Changing an antibody against an immunity protein 35 domain

The target is an immunity protein 35 domain-containing protein from Gammaproteobacteria: MSMNLVEAEKIVLSELAKPSISNGIEVGLLTDETIEKDWGWVFFYQSIDFIKSGDFLDMLGGNAPIMINKRTGELIHTGTAYEVNYYIKEYEGSL

The starting antibody Fv, with heavy (HC) and light (LC) chains each numbered sequentially: VH: QVQLVQSGAEVKKPGASVKVSCKAFGYTFNMYLMHWVRQAPGQGLEWVGWILFFGGRTNYAQKFQGRVTMTRDTSISTAYMELSRLRSDDTAVYYCARLDTEIKTPTIWGQGTMVTVSS VL: DIQMTQSPSSVSASVGDRVTIACRASESMSNYFNWYQQRPGKAPQLLIYAASKLHSGVPSRFSGSGSGTDFTLTINSLQPEDFATYYCQQNPKKAPTFGGGTKLEIK

Structure prediction before any mutation:
């Protein structure tokens, strides 16, 4: 049974909360930017401070999108070197 | 390799509008903020405003309030700046520039778009 | 509004010279103070951020210093490729503000 969006968001937020990932910075999902695919979702995130303030000085850098496969539960980190569509196509080619 | 490629030069009459595009290559467009900066011939740099690709939030310099509109189309990784009610002192090269969120400064600039306003 | 006053407006110098460009802000703003180089017909390029930090790929002959309202850019051992206009810039809360520029001419 495939997971739903709420379950996927919890998985991503749990991953982002890890000390090795968050480095103590609170982050939130940019839910209006979530990309839905047949196989799952692509999540975007930012610092809670930026989400609240709208001040670009609060923006988190290096915040590569995270993908979730809704059938397998696989969590995939992307990168910031290319457009998100590059990482999506690379992953889809592996399916 | 991140690149910003802008639309070509425009010649306009006073009172018209212009819309400049800035297409981004090689980065996650939705995660970044785009500045617009202009430079009149022989003059310095003047900030026009910025657009946040997350949600489309904008901030305009007071001088341009009511005349500038910044938009984006995330499906084609493109930002736009539209300036209306053009006058001769709007003649300038218009640049888009991407904020580097680590150092909080624009680091990647488009090649510039010359907009000439003359009768 | 923050005003950024650059001096001198232009300078002529020889290869190998040391050149110093000054920038004064009308009021002190916490946050980043930056220097840009603009070669003729090109977009500006970042040289210095956070007052004194060299951007990636910038030669070590460039240095920045200052705090509060008074900042300087120094070019040690001027090279022919340093012919350009230099701009200071500060980010007063969400809004970049630029200095008027300093044109550096190489003799």

All structures and binding outcomes here are computed predictions, not measurements.

Does a candidate with HC G26K, F53L, T101Y and K104L weaken or strengthen binding, given a start with no reliable pose? It is predicted to weaken it. The candidate has no reliable pose either, so contacts cannot say why.

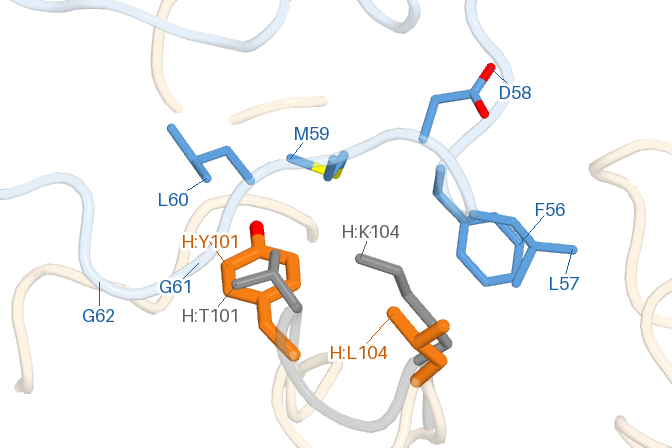
HC K104L and T101Y near target Phe56 through Gly62, with old side chains gray, new ones orange and the target blue. In every panel, a dashed line is a polar contact in that particular model; some don't hold up in repeat predictions, and the text doesn't count them.

Would swapping the starting design for one with HC Y32H, R57Q and E102Y plus LC K93H improve our hit? No, the prediction is a setback. Where the antibody sits remains uncertain.

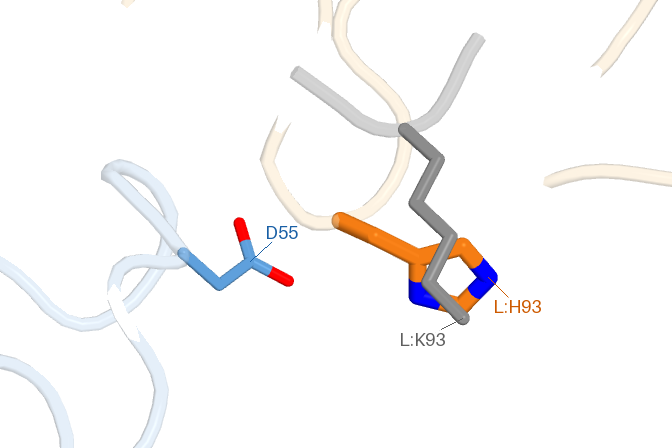
LC K93H beside target Asp55.

If the third LC loop carried K94Y and A95G, would binding get stronger? No, predicted binding stays about the same. The pose is still unsettled, and the starting design stays.

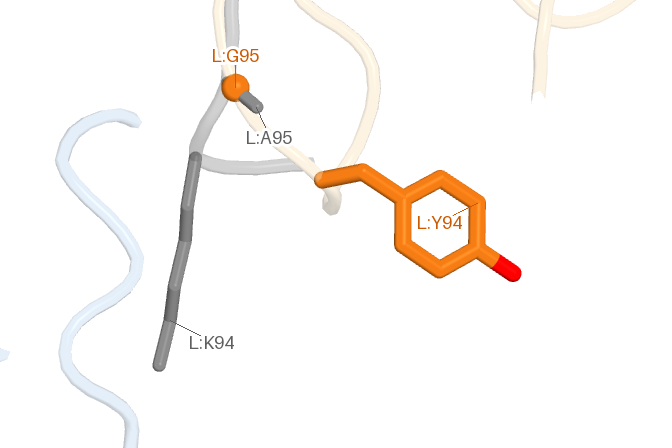
LC K94Y and A95G, with the old binder overlaid on the new pose and no target residue close enough to show.

Do HC T28E, Y32W, L52D and L99I, spread over all three HC loops, weaken or strengthen the association? They weaken the computed association, again without trustworthy contacts to interpret.

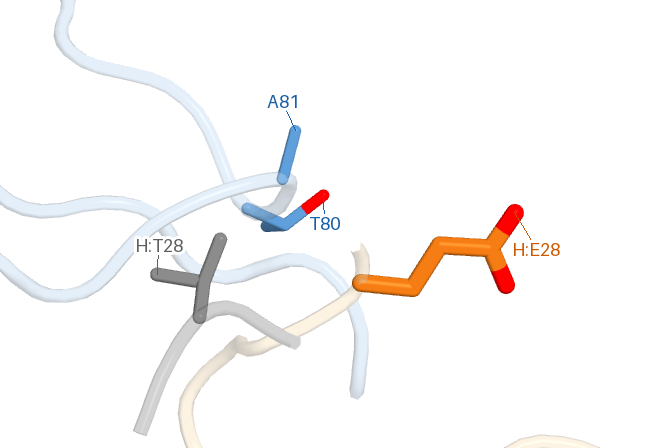
HC T28E near target Thr80 and Ala81, with the old binder overlaid on the new pose.

Would HC F29Y and F54L, in the first and second loops, improve on the starting design? Yes, the predicted improvement is large, and this becomes the best design so far. A credible pose appears, with HC Leu54 against target Glu33 and Phe44, and HC Tyr29 grazing target Thr80. Leucine may fit beside the target's aromatic ring better than the bulkier phenylalanine, though either change could be responsible.

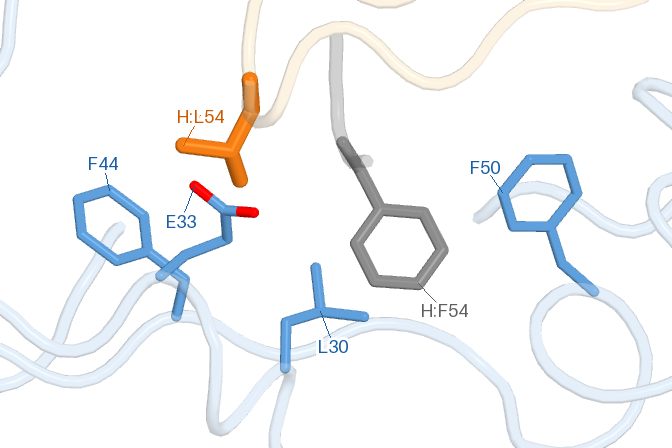
HC F54L among target Leu30, Glu33, Phe44 and Phe50.

In this pose, HC His35 and LC Pro96 rest on target Phe56, and HC Thr101 on target Met59. If the binder carried HC H35R and T101F plus LC P96L, would it bind more strongly? No, it is predicted to bind far more weakly. The pose becomes uncertain again. All three replacements are larger and arginine adds a charge, so they may disrupt a snug hydrophobic fit.

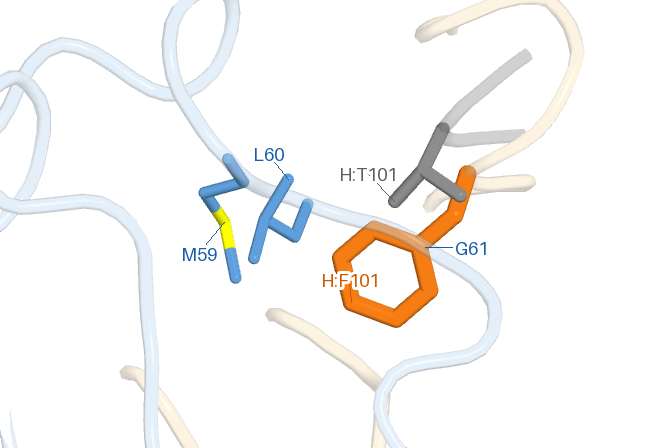
HC T101F beside target Met59, Leu60 and Gly61.

HC Met31 has no consistent partner, while the HC Gly55 backbone hydrogen-bonds to target Glu33. Do HC M31N and G55T weaken or strengthen binding? They weaken it in the prediction. HC Asn31 only brushes target Tyr45, Gln46 and Asn63, and HC Thr55 leans on target Glu33 without the hydrogen bond. HC Tyr29 actually gains contact with target Asn63 and Thr80, so the cause is unclear.

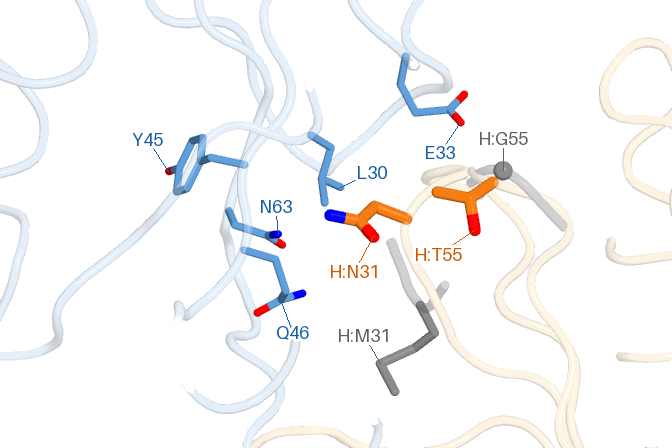
HC M31N and G55T near target Glu33, Tyr45, Gln46 and Asn63, with the old binder overlaid on the new pose.

LC Ser30 makes no lasting contact, LC Asn91 lies against target Phe56, and LC Lys94 touches target Asp55 and hydrogen-bonds to the target's Ser53 backbone. Would switching to LC S30N, N91S and K94S improve our hit? Yes, modelled binding improves, and all three changes carry forward. LC Ser94 nestles against target Asp55 and Phe56, hydrogen-bonding to the former and to the latter's backbone. LC Ser91 keeps the contact with target Phe56, HC Trp50 joins it, and LC Asn30 skims target Leu57, although HC Leu33 leaves target Met59. The short serines may let this stretch of the target settle closer.

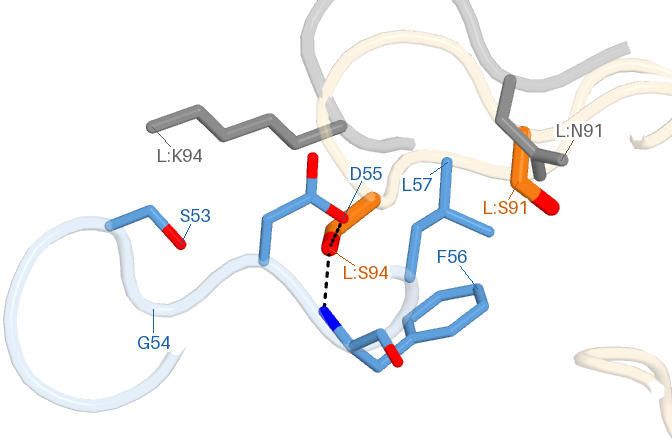
LC K94S and N91S beside target Ser53 through Leu57.

HC Thr28 grazes target Tyr82 and Glu83, and HC Leu99 presses on target Phe56. With HC T28I and L99V, would binding get stronger? No, it is expected to weaken sharply. HC Ile28 makes only glancing contacts along target Thr80 through Glu83. HC Val99 still reaches target Phe56, but LC Ser91 no longer does, suggesting a looser pocket around that ring.

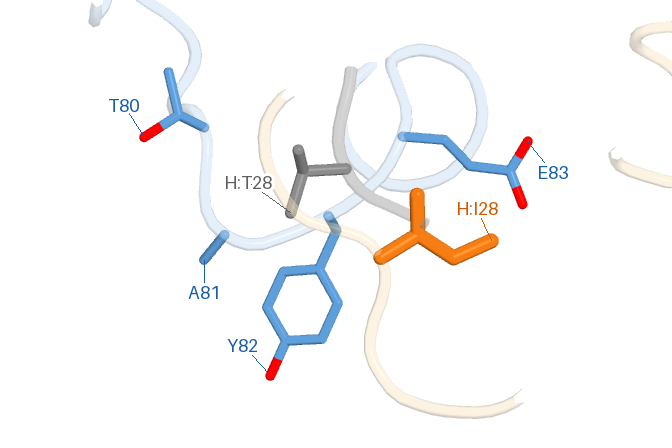
HC T28I beside target Thr80 through Glu83.

In the best design so far, HC Tyr29 hydrogen-bonds to target Asn63 and lies against target Ala64, Pro65 and Thr80. HC Thr28 keeps its light contacts, and LC Tyr32 covers target Leu57. Do HC T28D and Y29Q plus LC Y32M weaken or strengthen the association? The predicted association is weaker. HC Asp28 meets target Tyr82 and LC Met32 keeps target Leu57, but HC Gln29 finds no stable partner. Losing the HC tyrosine's contacts is a plausible cost.

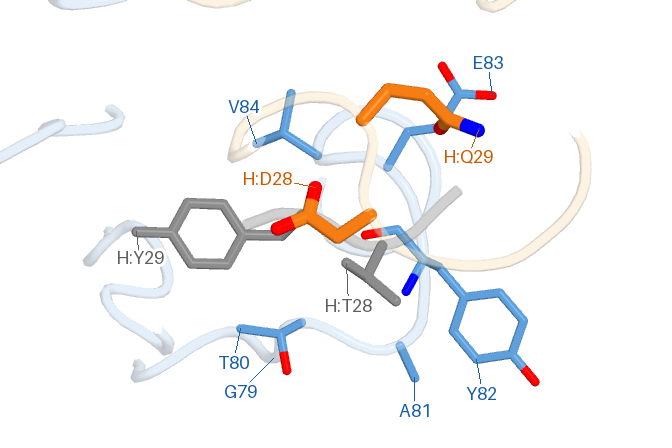
HC Y29Q and T28D near target Gly79 through Val84, with the old binder overlaid on the new pose.

Unlike its well-connected neighbor HC Tyr29, HC Asn30 has no regular contact, while LC Ser91 touches target Phe56. Would a candidate with HC Y29Q and N30H plus LC S91W be an improvement? No, it is a large predicted setback. HC His30 reaches target Phe44 and Val84, but HC Gln29 is again unengaged. LC Trp91 stays on target Phe56, while LC Ser94 loses its packing and backbone hydrogen bond, possibly displaced by the bulky tryptophan.

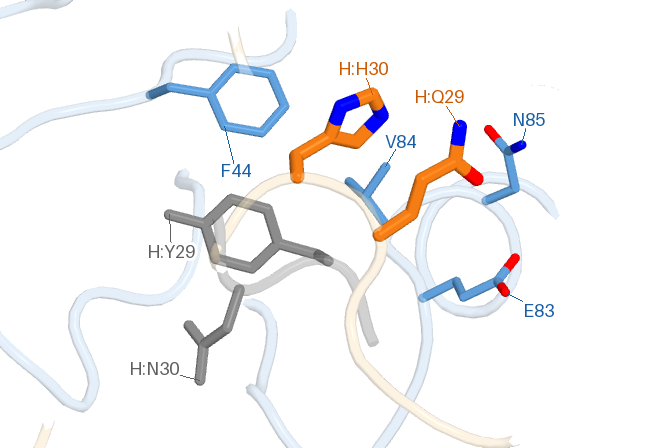
HC Y29Q and N30H near target Phe44, Glu83, Val84 and Asn85, with the old binder overlaid on the new pose.

If the binder carried HC T28I, at the faint contact with target Tyr82 and Glu83, and LC S91G, against target Phe56, would it bind more tightly? No, computed binding is much weaker. HC Ile28 again only skims the surface, and LC Gly91 loses contact. LC Ser94 loses part of its hold, and HC Thr101 leaves target Met59. Glycine may be too small where tryptophan seems too large, though HC T28I could share the blame.

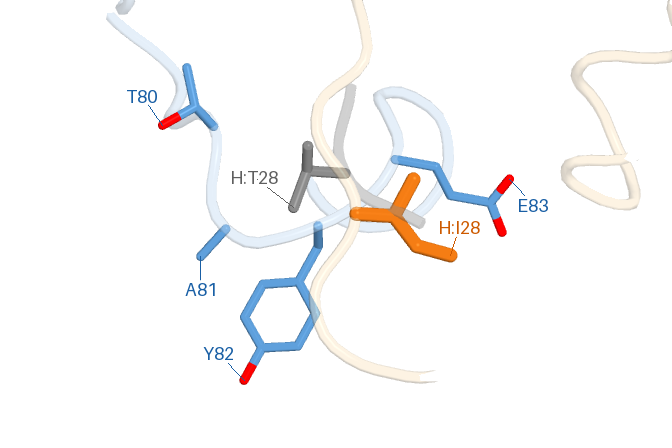
HC T28I next to target Thr80, Ala81, Tyr82 and Glu83.

HC Lys104 and LC Tyr32 both touch target Leu57, the lysine hydrogen-bonds to the target's Met59 backbone, and HC Tyr29 holds target Asn63. Do HC Y29T and K104L plus LC Y32W weaken or strengthen binding? They are predicted to weaken it. Target Leu57 stays covered, and new contacts include a backbone hydrogen bond between HC Thr29 and target Ala81. These apparently fail to repay the loss of HC Tyr29's contacts, the lysine's hydrogen bond and part of the grip on target Phe56.

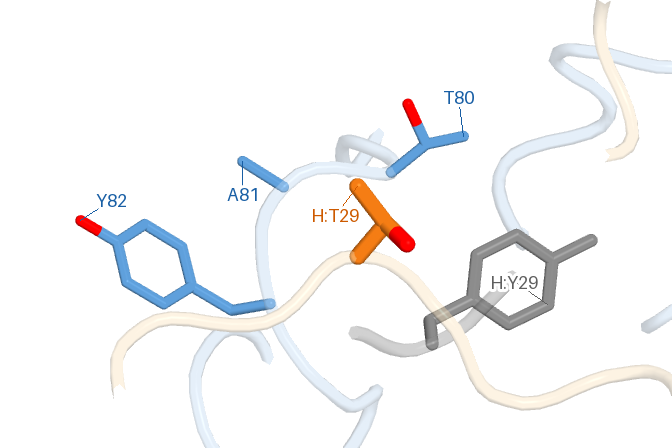
HC Y29T near target Thr80, Ala81 and Tyr82, with the old binder overlaid on the new pose.

HC Leu52 sits against target Phe50 and Met59, and HC Phe53 has no steady partner. HC Thr28 brushes target Tyr82 and Glu83, and HC Gly55 now just grazes target Glu33. Would adopting HC T28S, L52D, F53P and G55T improve our hit? Yes, predicted binding improves, making this the best design so far. HC Ser28 tucks against target Thr80, pairs backbones with it and hydrogen-bonds to the target's Tyr82 backbone. The HC Tyr29 backbone bonds to target Glu83, HC Met31 gains target Pro65, and HC Leu33 regains target Met59. HC Thr55 rests on target Glu33, while HC Asp52 scarcely reaches target Phe50. A small polar serine probably lets the backbones approach, but no candidate isolates it.

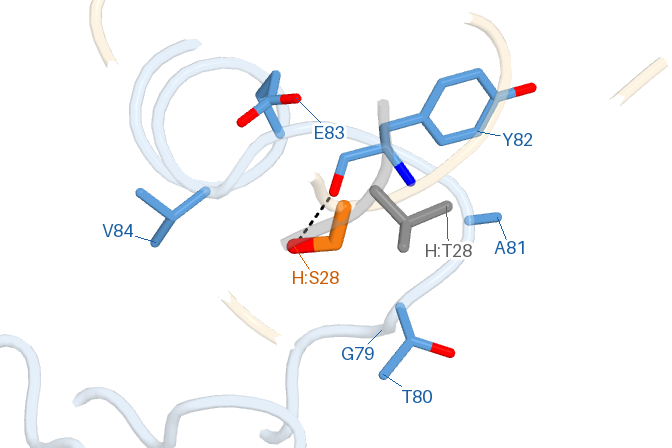
HC T28S beside target Gly79 through Val84.

Alongside HC Ser28's new bonds, HC Met31 now lies on target Phe44, Asn63 and Pro65, HC Trp50 spans target Phe50 and Phe56, and LC Tyr32 covers target Leu57. With HC S28I, M31W and W50Y plus LC Y32A, would binding get stronger? No, modelled binding falls steeply. No dependable pose remains, so crowding in the first HC loop and lost hydrophobic cover are only guesses.

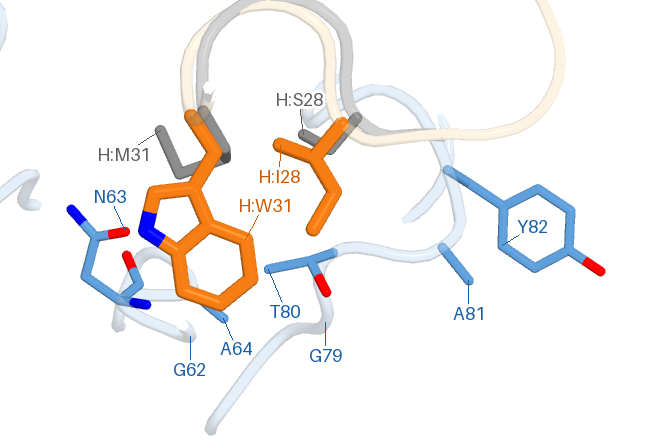
HC M31W and S28I laid onto the earlier pose, near target Gly62 through Ala64 and Gly79 through Tyr82.

Next to the well-packed HC Met31, HC Tyr32 grazes target Thr80, while HC Met34 makes no consistent contact. Do HC M31N, Y32M and M34I weaken or strengthen the association? They greatly weaken it in the prediction. HC Asn31 hydrogen-bonds to target Asn63 but gives up methionine's packing, and the other replacements find no partner. Contacts elsewhere with target Glu33, Phe56 and Gly61 also disappear. A polar bond seems a poor trade on this largely hydrophobic patch.

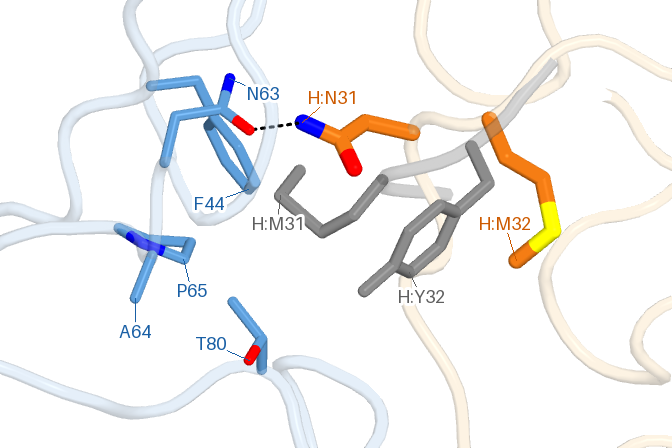
HC M31N and Y32M near target Phe44, Asn63, Ala64, Pro65 and Thr80.

The best design overall, predicted to bind far better than the start, carries HC T28S, F29Y, L52D, F53P, F54L and G55T with LC S30N, N91S and K94S: VH: QVQLVQSGAEVKKPGASVKVSCKAFGYSYNMYLMHWVRQAPGQGLEWVGWIDPLTGRTNYAQKFQGRVTMTRDTSISTAYMELSRLRSDDTAVYYCARLDTEIKTPTIWGQGTMVTVSS VL: DIQMTQSPSSVSASVGDRVTIACRASESMNNYFNWYQQRPGKAPQLLIYAASKLHSGVPSRFSGSGSGTDFTLTINSLQPEDFATYYCQQSPKSAPTFGGGTKLEIK

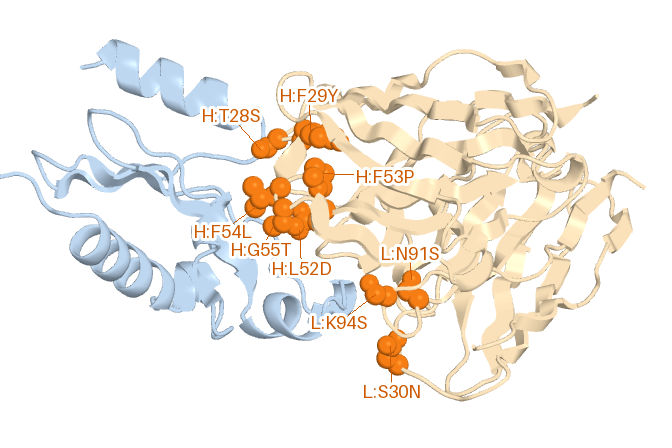
The final complex, with the target pale blue, the binder pale orange and changed side chains as orange spheres.

The final interface is modelled with moderate confidence, and every change comes bundled with others, so individual preferences are inferences. The predictions favor a close-fitting pocket for target Phe56, built from HC Leu33, His35, Trp50 and Leu99 and LC Pro96, with small serines at LC 91 and 94. Nearby, LC Tyr32 and HC Lys104 cover target Leu57, the compact HC Thr101 meets target Met59 and Gly61, and HC Arg57 hydrogen-bonds to the backbone of target Phe50 and Ile51.

They also favor flexible hydrophobic side chains, HC Met31 and Leu54, against target Phe44. Along target Thr80 through Glu83, hydrogen bonds dominate, supplied by HC Ser28, the HC Tyr29 backbone and framework HC Ser77. Predicted binding suffers in candidates that put isoleucine or an acid at HC 28, replace HC Tyr29 with a smaller polar residue, or give up HC Met31. It suffers badly in those that crowd or hollow out the finished pocket around target Phe56.